# Side-chain preferences of a nanobody against an archaeal PIN domain

The target is a PIN domain-containing protein from Euryarchaeota, and the sequence used may represent one domain of it. The binding site is a helical surface where hydrophobic side chains lie among charged ones.

Target sequence: MKIVLDTNVLHDKEFLKWLKKSPHEPILSAVAYIEYLYHHAKKRGSYEEGKAYVDAFLNVLGIRVYPFDDECAKIVVKNALGRWDFSKNARDYMIGALAVKLNAPLITNNKKDFEWYSKVYTPNEFMKLMKDR

Starting nanobody: QVQLQESGGGLVQAGGSLRLSCAASGFTSTPNLMGWYRQAPGKEREFVAAILINLVTSYADSVKGRFTISRDNAKNTVYLQMNSLKPEDTAVYYCAALNFDLEDSRDYWGQGTQVTVSS

The two are predicted to dock like this:
């Protein structure tokens, strides 16, 4: 099934190993891709080097980057209205909006940032859930 | 034992061409990313070009249109075709490989090959 990954999951080697052997289709929001790409471009000293590393990493793991479109934008607004935290947590709403659009699980190490969505799991929770199916 | 061995460096006049090769051995699987870096005397090592196992390429702005990276996955070999060489391309060129084995994600480096471009 399609699953959406938060950036902080990309450091979980045990989960990524499990995922590579699984039938699941891992997806990275373009918003999460910005974070990951910026981190590696800064760490490595250039955009081109950072991009080469990130694209190779995503390719090895079969992770596809999906766009943030106007449907995602509508989902952000719909779920953020009436919440105090939008301006501080806009990134989380944007990443979660792709998961809502796809009706897909969101995998993150920080579930509290996504309390407005029901299909949110840590890596360990998701692996356990799929084993019980 | 992992080894990267560069070859094809040398002295060439400005406007000339060279082709560098890097043979990788000792890897248990084909490296996912291979590339070239260079270091001129008194300067930091800089990125030149990279090529993924699926043949997607990336280039530093300073070499775009002049250099072409390619790879032969069956031989674990990467090549750098350098055309329209300029004196500022003078450097030691290093081959690098990154294996995204989740148990070993180390970068591997060759010993380097000297490229000297005379005016």
């Amino acid at each position: 099934m399609k699953i959406v990954l938060d950036t902080n999951v990309l450091h979980d080697k045990e989960f990524l190993k499990w995922l590579k052997k699984s039938p699941h289709e891992p997806i990275l929001s373009a918003v999460a891709y910005i974070e990951y790409l910026y981190h590696h471009a800064k760490k490595r000293g250039s955009y081109e080097e950072g991009k080469a590393y990130v694209d190779a990493f995503l390719n090895v793991l079969g992770i596809r980057v999906y766009p943030f479109d106007d449907e995602c934008a509508k989902i952000v607004v719909k779920n953020a209205l009436g919440r105090w935290d939008f301006s501080k947590n806009a990134r989380d709403y944007m990443i979660g909006a792709l998961a809502v659009k796809l009706n897909a699980p969101l995998i993150t190490n920080n579930k509290k940032d996504f309390e407005w969505y029901s299909k949110v799991y840590t890596p360990n929770e998701f692996m356990k859930l799929m084993k019980d199916r | 034992q992992v080894q990267l061995q560069e070859s094809g460096g040398g002295l060439v006049q400005a406007g000339g061409s060279l082709r560098l090769s890097c043979a990788a051995s000792g890897f248990t699987s084909t490296p996912n990313l291979m590339g070239w870096y260079r270091q001129a005397p008194g300067k930091e090592r800089e990125f030149v070009a990279a090529i993924l196992i699926n043949l997607v390429t990336s280039y530093a702005d300073s070499v775009k249109g002049r250099f072409t990276i390619s790879r032969d996955n069956a031989k674990n070999t990467v090549y750098l075709q350098m055309n329209s060489l300029k004196p500022e391309d003078t450097a030691v060129y290093y081959c690098a490989a990154l294996n995204f084995d989740l148990e070993d994600s180390r970068d591997y480096w060759g010993q380097g090959t000297q490229v000297t471009v005379s005016s």

Residues are numbered sequentially along each chain, without an antibody scheme. All structures and binding outcomes here are computational predictions, and none has been measured.

Initially, the binder's CDR3 places Phe100 against target Tyr53, Ala56, Phe57 and Val60, and Leu102 against target Leu16 and Lys17. CDR1 and CDR2 also reach target Ala56, while framework residues Tyr37 and Phe47 meet target Glu49. Each variant is made from the incumbent, the best design so far, and compared with it.

## 1. N32L and L102A

Together, N32L and L102A are predicted to weaken binding. In the incumbent, Asn32 rests against target Val60, and Leu102 against target Leu16 and Lys17. Alanine offers less hydrophobic surface, but the variant has no reliable pose and neither change can be singled out.

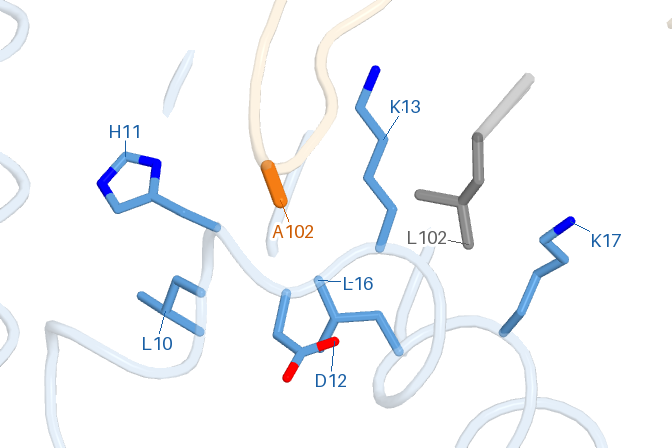
L102A, overlaid on the earlier pose near target Lys13, Leu16 and Lys17, with the old side chain gray, the new one orange and target residues blue. The close-ups each come from a single predicted structure, whose polar contacts are dashed; only those that persist from model to model count as bonds in the text.

## 2. S58Y

With S58Y, the modelled interaction gets much stronger. Serine hydrogen-bonds to the backbone of target Glu48, whereas tyrosine lies against target Lys51, Ala52 and Asp55 and hydrogen-bonds to the last. The ring probably helps by covering more helix, and binder Asp61 also loses its like-charge approach to target Glu48. This variant becomes the incumbent.

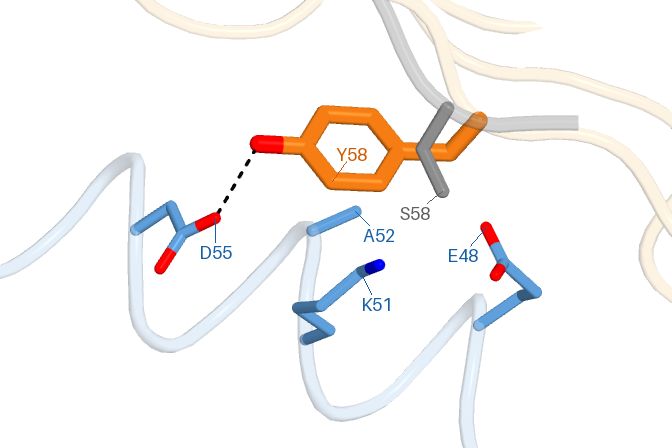
S58Y beside target Glu48, Lys51, Ala52 and Asp55.

## 3. Y58I, F100Y and E103D

Predicted affinity is far lower with Y58I, F100Y and E103D. The changes remove the binder's Tyr58 ring, add a hydroxyl where Phe100 meets a largely hydrophobic patch, and shorten the acid paired with target Lys17. Any could be costly, and no dependable pose is available to distinguish them.

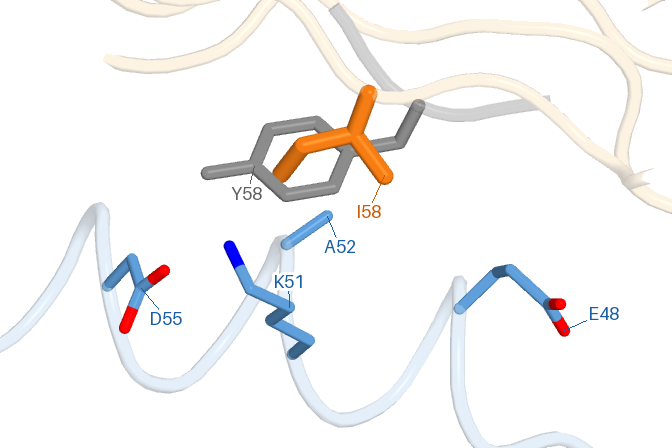
Y58I with target Glu48, Lys51, Ala52 and Asp55.

## 4. L52T

L52T lowers predicted affinity. Leucine touches target Asp55 and Ala56, but the shorter threonine reaches only Ala56, suggesting that it underfills the space in this pose. Binder Asn32 also loses a hydrogen bond to target Asn59, and binder Asp61 again approaches target Glu48.

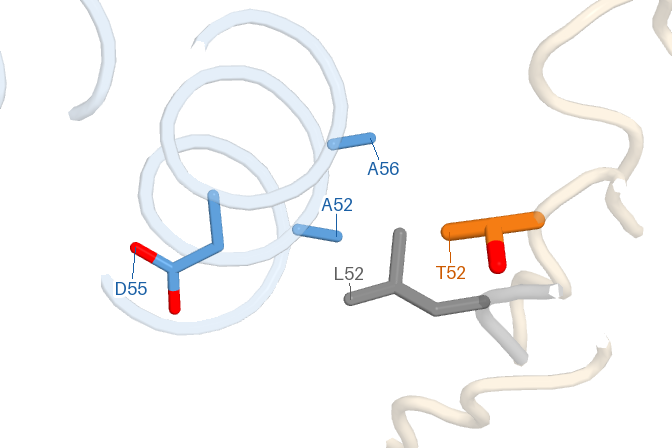
L52T near target Ala52, Asp55 and Ala56.

## 5. L102D

L102D leaves predicted affinity about the same and is not retained. Aspartate gives up leucine's contacts with target Leu16 and Lys17, and binder Glu103 loses its salt bridge to that lysine. A new bridge between binder Asp101 and target Lys20 may compensate.

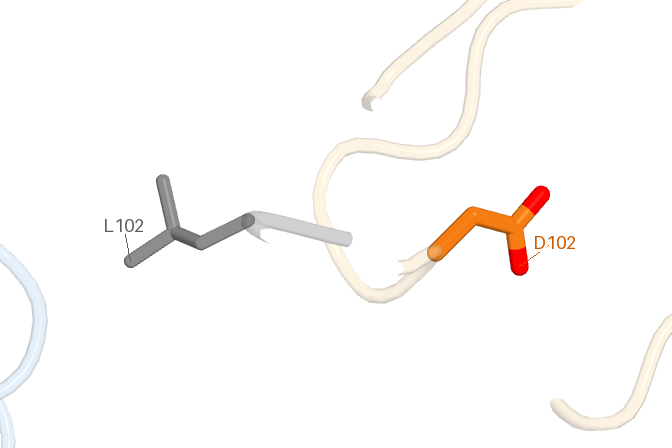
L102D, with the old binder overlaid on the new pose and no target residue close enough to draw.

## 6. I53W, Y58M and L98V

Combining I53W, Y58M and L98V makes the modelled interaction much weaker. Beforehand, binder Ile53 grazes target Asn59, and binder Leu98 meets target Tyr53. Methionine lacks the ring and hydroxyl that Tyr58 presents to target Asp55, but the variant cannot be placed reliably, so the cause remains unresolved.

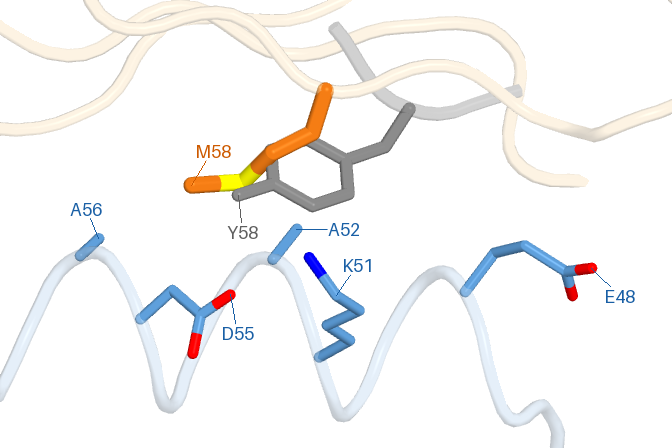
Y58M among target Glu48, Lys51, Ala52, Asp55 and Ala56.

## 7. N32D, D101L and L102A

N32D, D101L and L102A are jointly predicted to strengthen binding, and all are carried forward. Where Asp101 had no steady partner, Leu101 contacts target Leu16, Lys17 and Leu61. Ala102 forms a backbone hydrogen bond to target Lys13. Asp32 only brushes target Val60, giving up asparagine's contacts with target Ala56 and Asn59.

The pose shifts, pairing binder Arg45 with target Glu49 and costing Tyr58 its hydrogen bond to target Asp55. Leu101 plausibly takes over the hydrophobic role of Leu102, although its contribution is not isolated.

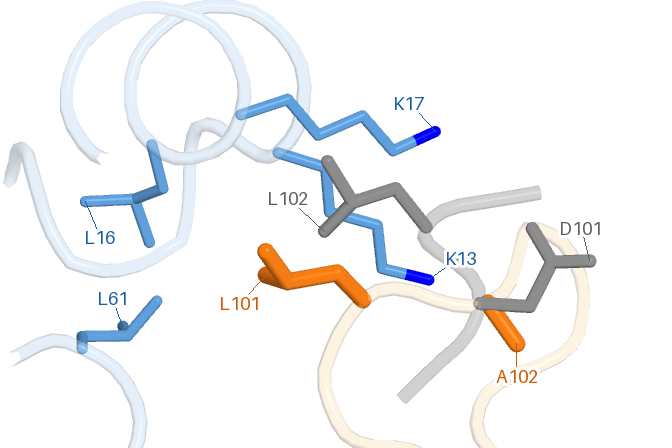
L102A and D101L near target Lys13, Leu16, Lys17 and Leu61, with the old binder overlaid on the new pose.

## 8. Y58E

Y58E sharply lowers predicted affinity. The incumbent's tyrosine covers target Ala52, Asp55 and Ala56 and hydrogen-bonds to the Ala56 backbone. Glutamate keeps only Ala52 of these, while gaining a salt bridge to target Lys51. That charge pair apparently cannot replace the ring's broad contact.

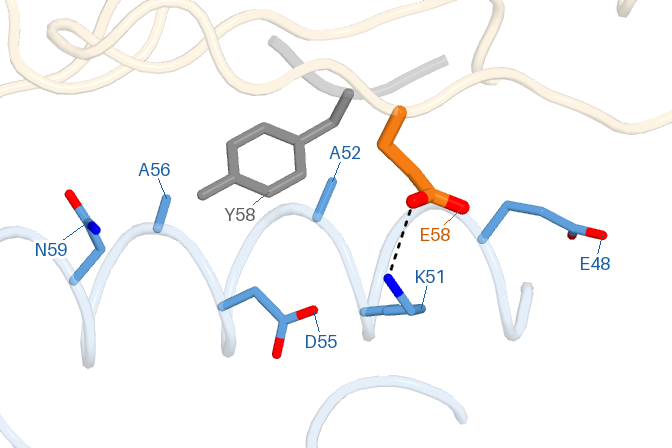
Y58E beside target Lys51, Ala52, Asp55 and Ala56.

## 9. N54Y, V56Q and L101W

The modelled interaction gets weaker with N54Y, V56Q and L101W. Tryptophan adds target Lys20 and Val60 to leucine's contacts, but binder position 54 loses its hydrogen bond to target Asn59, and position 56 its light touch there. The pose shifts, separating binder Arg45 from target Glu49. These losses may outweigh the added packing.

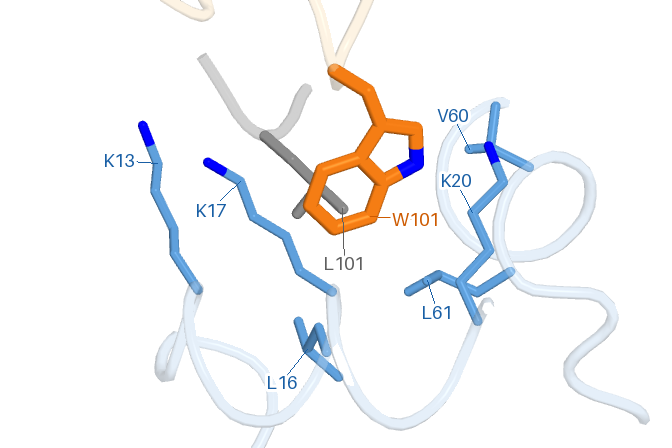
L101W among target Lys13, Leu16, Lys17, Lys20, Val60 and Leu61.

## 10. L33N, L55G and D107P

L33N, L55G and D107P are predicted to weaken binding greatly. Polar Asn33 scarcely reaches target Ala56, against which leucine rested, and Pro107 loses aspartate's salt bridge to target Arg44. Binder Tyr37 also loses its hydrogen bond to target Glu49. Binder position 55 has no steady contact either way, though glycine and proline could both alter loop conformation.

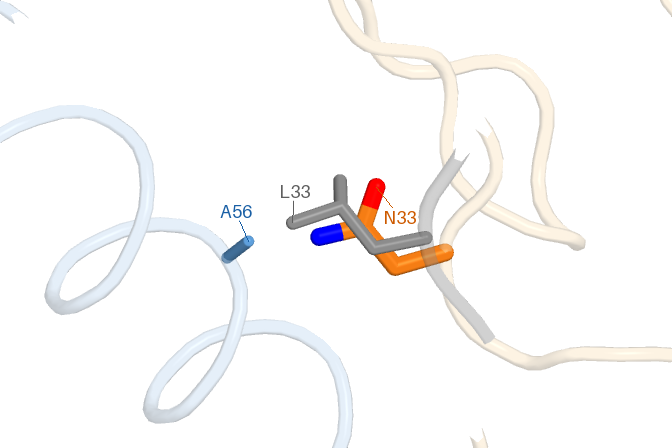
L33N opposite target Ala56.

## 11. Y58F, E103Q and S105N

Predicted affinity falls with Y58F, E103Q and S105N. Phenylalanine preserves tyrosine's packing but cannot hydrogen-bond to the backbone of target Ala56. Binder position 103 loses its backbone hydrogen bond to target Lys13, while Asn105 keeps serine's bond to that lysine. Either missing bond could contribute.

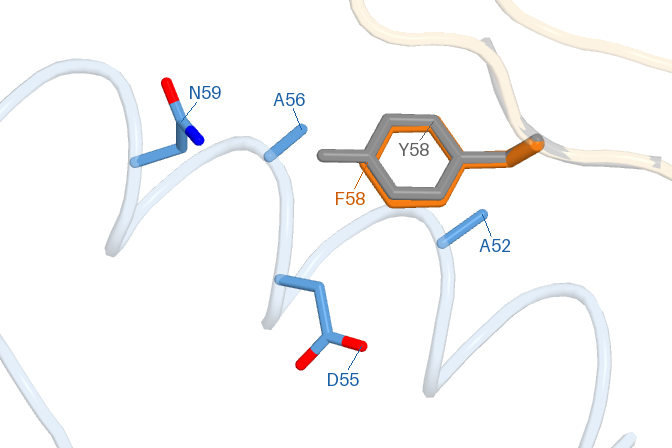
Y58F with target Ala52, Asp55, Ala56 and Asn59.

## 12. L52F

L52F makes the modelled interaction far weaker. Phenylalanine keeps leucine's contacts with target Ala56 and Asn59 and adds Val60. However, binder Tyr58 loses its hold on target Ala56, and binder Phe47 leaves target Ala52, suggesting that the bulky ring displaces its neighbours.

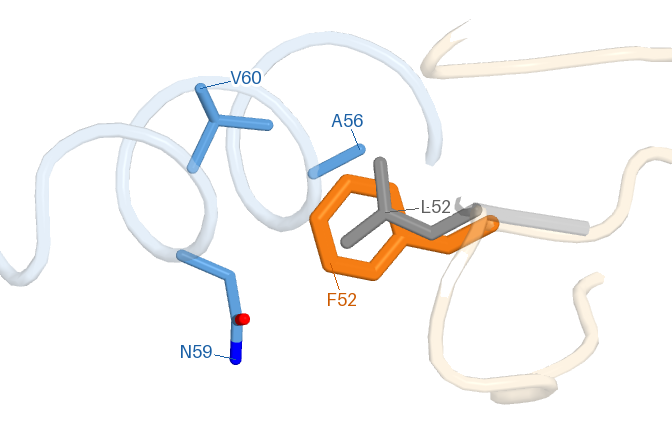
L52F facing target Ala56, Asn59 and Val60.

## 13. L52T and D107Y

With L52T and D107Y, predicted affinity is higher, and the variant becomes the incumbent. Threonine retains leucine's contacts, adds target Val60 and hydrogen-bonds to target Asn59, with which binder Asn54 and Val56 also gain contacts. Tyr107 gives up the salt bridge and only skims target Arg44 and Tyr53.

L52T alone was unfavourable in variant 4. The intervening pose shift may make threonine a better fit, but D107Y could also be responsible.

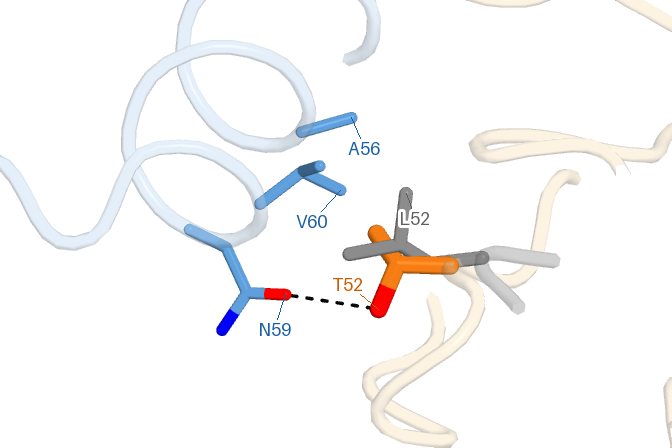
L52T facing target Ala56, Asn59 and Val60.

## 14. D104M

The modelled interaction is essentially unchanged by D104M, so the incumbent stays. Both side chains merely graze target Lys13, consistent with a peripheral position. Binder Ser105 loses its hydrogen bond to that lysine at no evident cost.

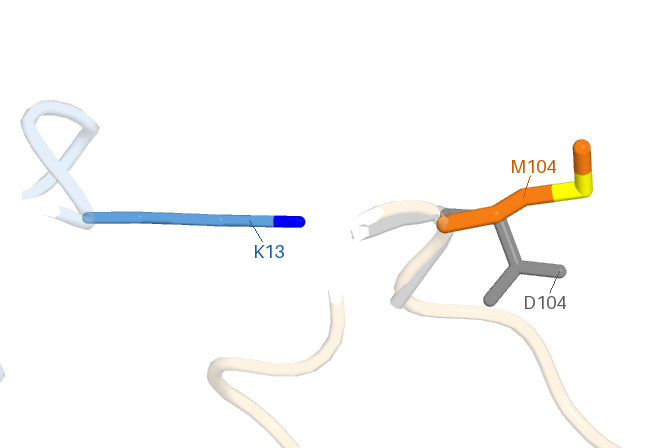
D104M near target Lys13.

## 15. T52M

T52M is predicted to weaken binding substantially. Methionine still touches target Ala56 and Asn59, but loses threonine's Val60 contact and Asn59 hydrogen bond. Binder Asn54 and Tyr58 also lose bonds to the target backbone. As with phenylalanine, a longer side chain seems to disturb the surrounding loop.

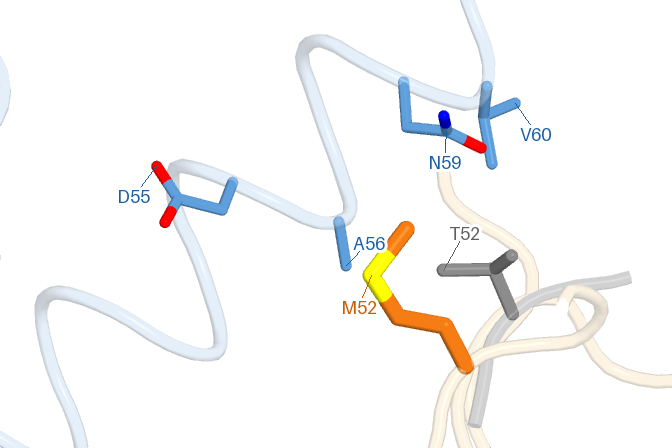
T52M beside target Asp55, Ala56, Asn59 and Val60.

## The final design and what the target favours

Variant 13 is the best overall, with a confidently modelled interface and far higher predicted affinity than the start. It carries N32D, L52T, S58Y, D101L, L102A and D107Y.

Final sequence: QVQLQESGGGLVQAGGSLRLSCAASGFTSTPDLMGWYRQAPGKEREFVAAITINLVTYYADSVKGRFTISRDNAKNTVYLQMNSLKPEDTAVYYCAALNFLAEDSRYYWGQGTQVTVSS

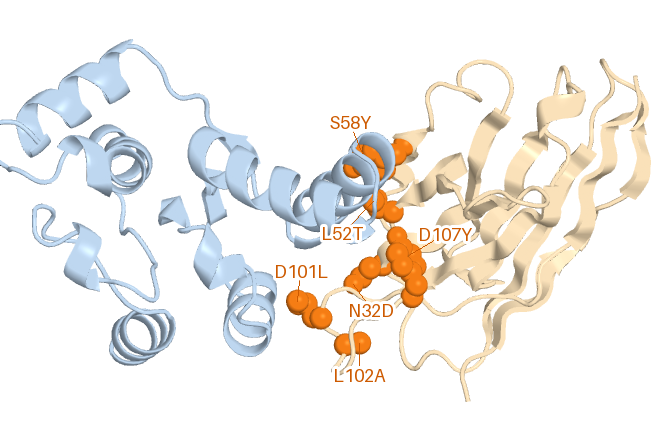
The final complex, with the target pale blue, the binder pale orange and side chains differing from the start as orange spheres.

The predictions most clearly favour tyrosine at binder position 58, with its ring across target Ala52, Asp55 and Ala56 and its hydroxyl available for hydrogen bonding. They also favour designs with a hydrophobic CDR3 face: Phe100 on the patch around target Phe57, and Leu101 against target Leu16 and Leu61. Binder Leu33 covers target Ala56, while Tyr37 and Phe47 meet target Glu49, although none of these last five binder positions is tested alone.

In the final pose, the predictions favour compact threonine at binder position 52, which joins Asn54 in hydrogen-bonding to target Asn59. They disfavour phenylalanine or methionine at 52, glutamate at 58 and, more generally, extra bulk that comes at the expense of the hydrogen bonds between CDR2 and the target helix.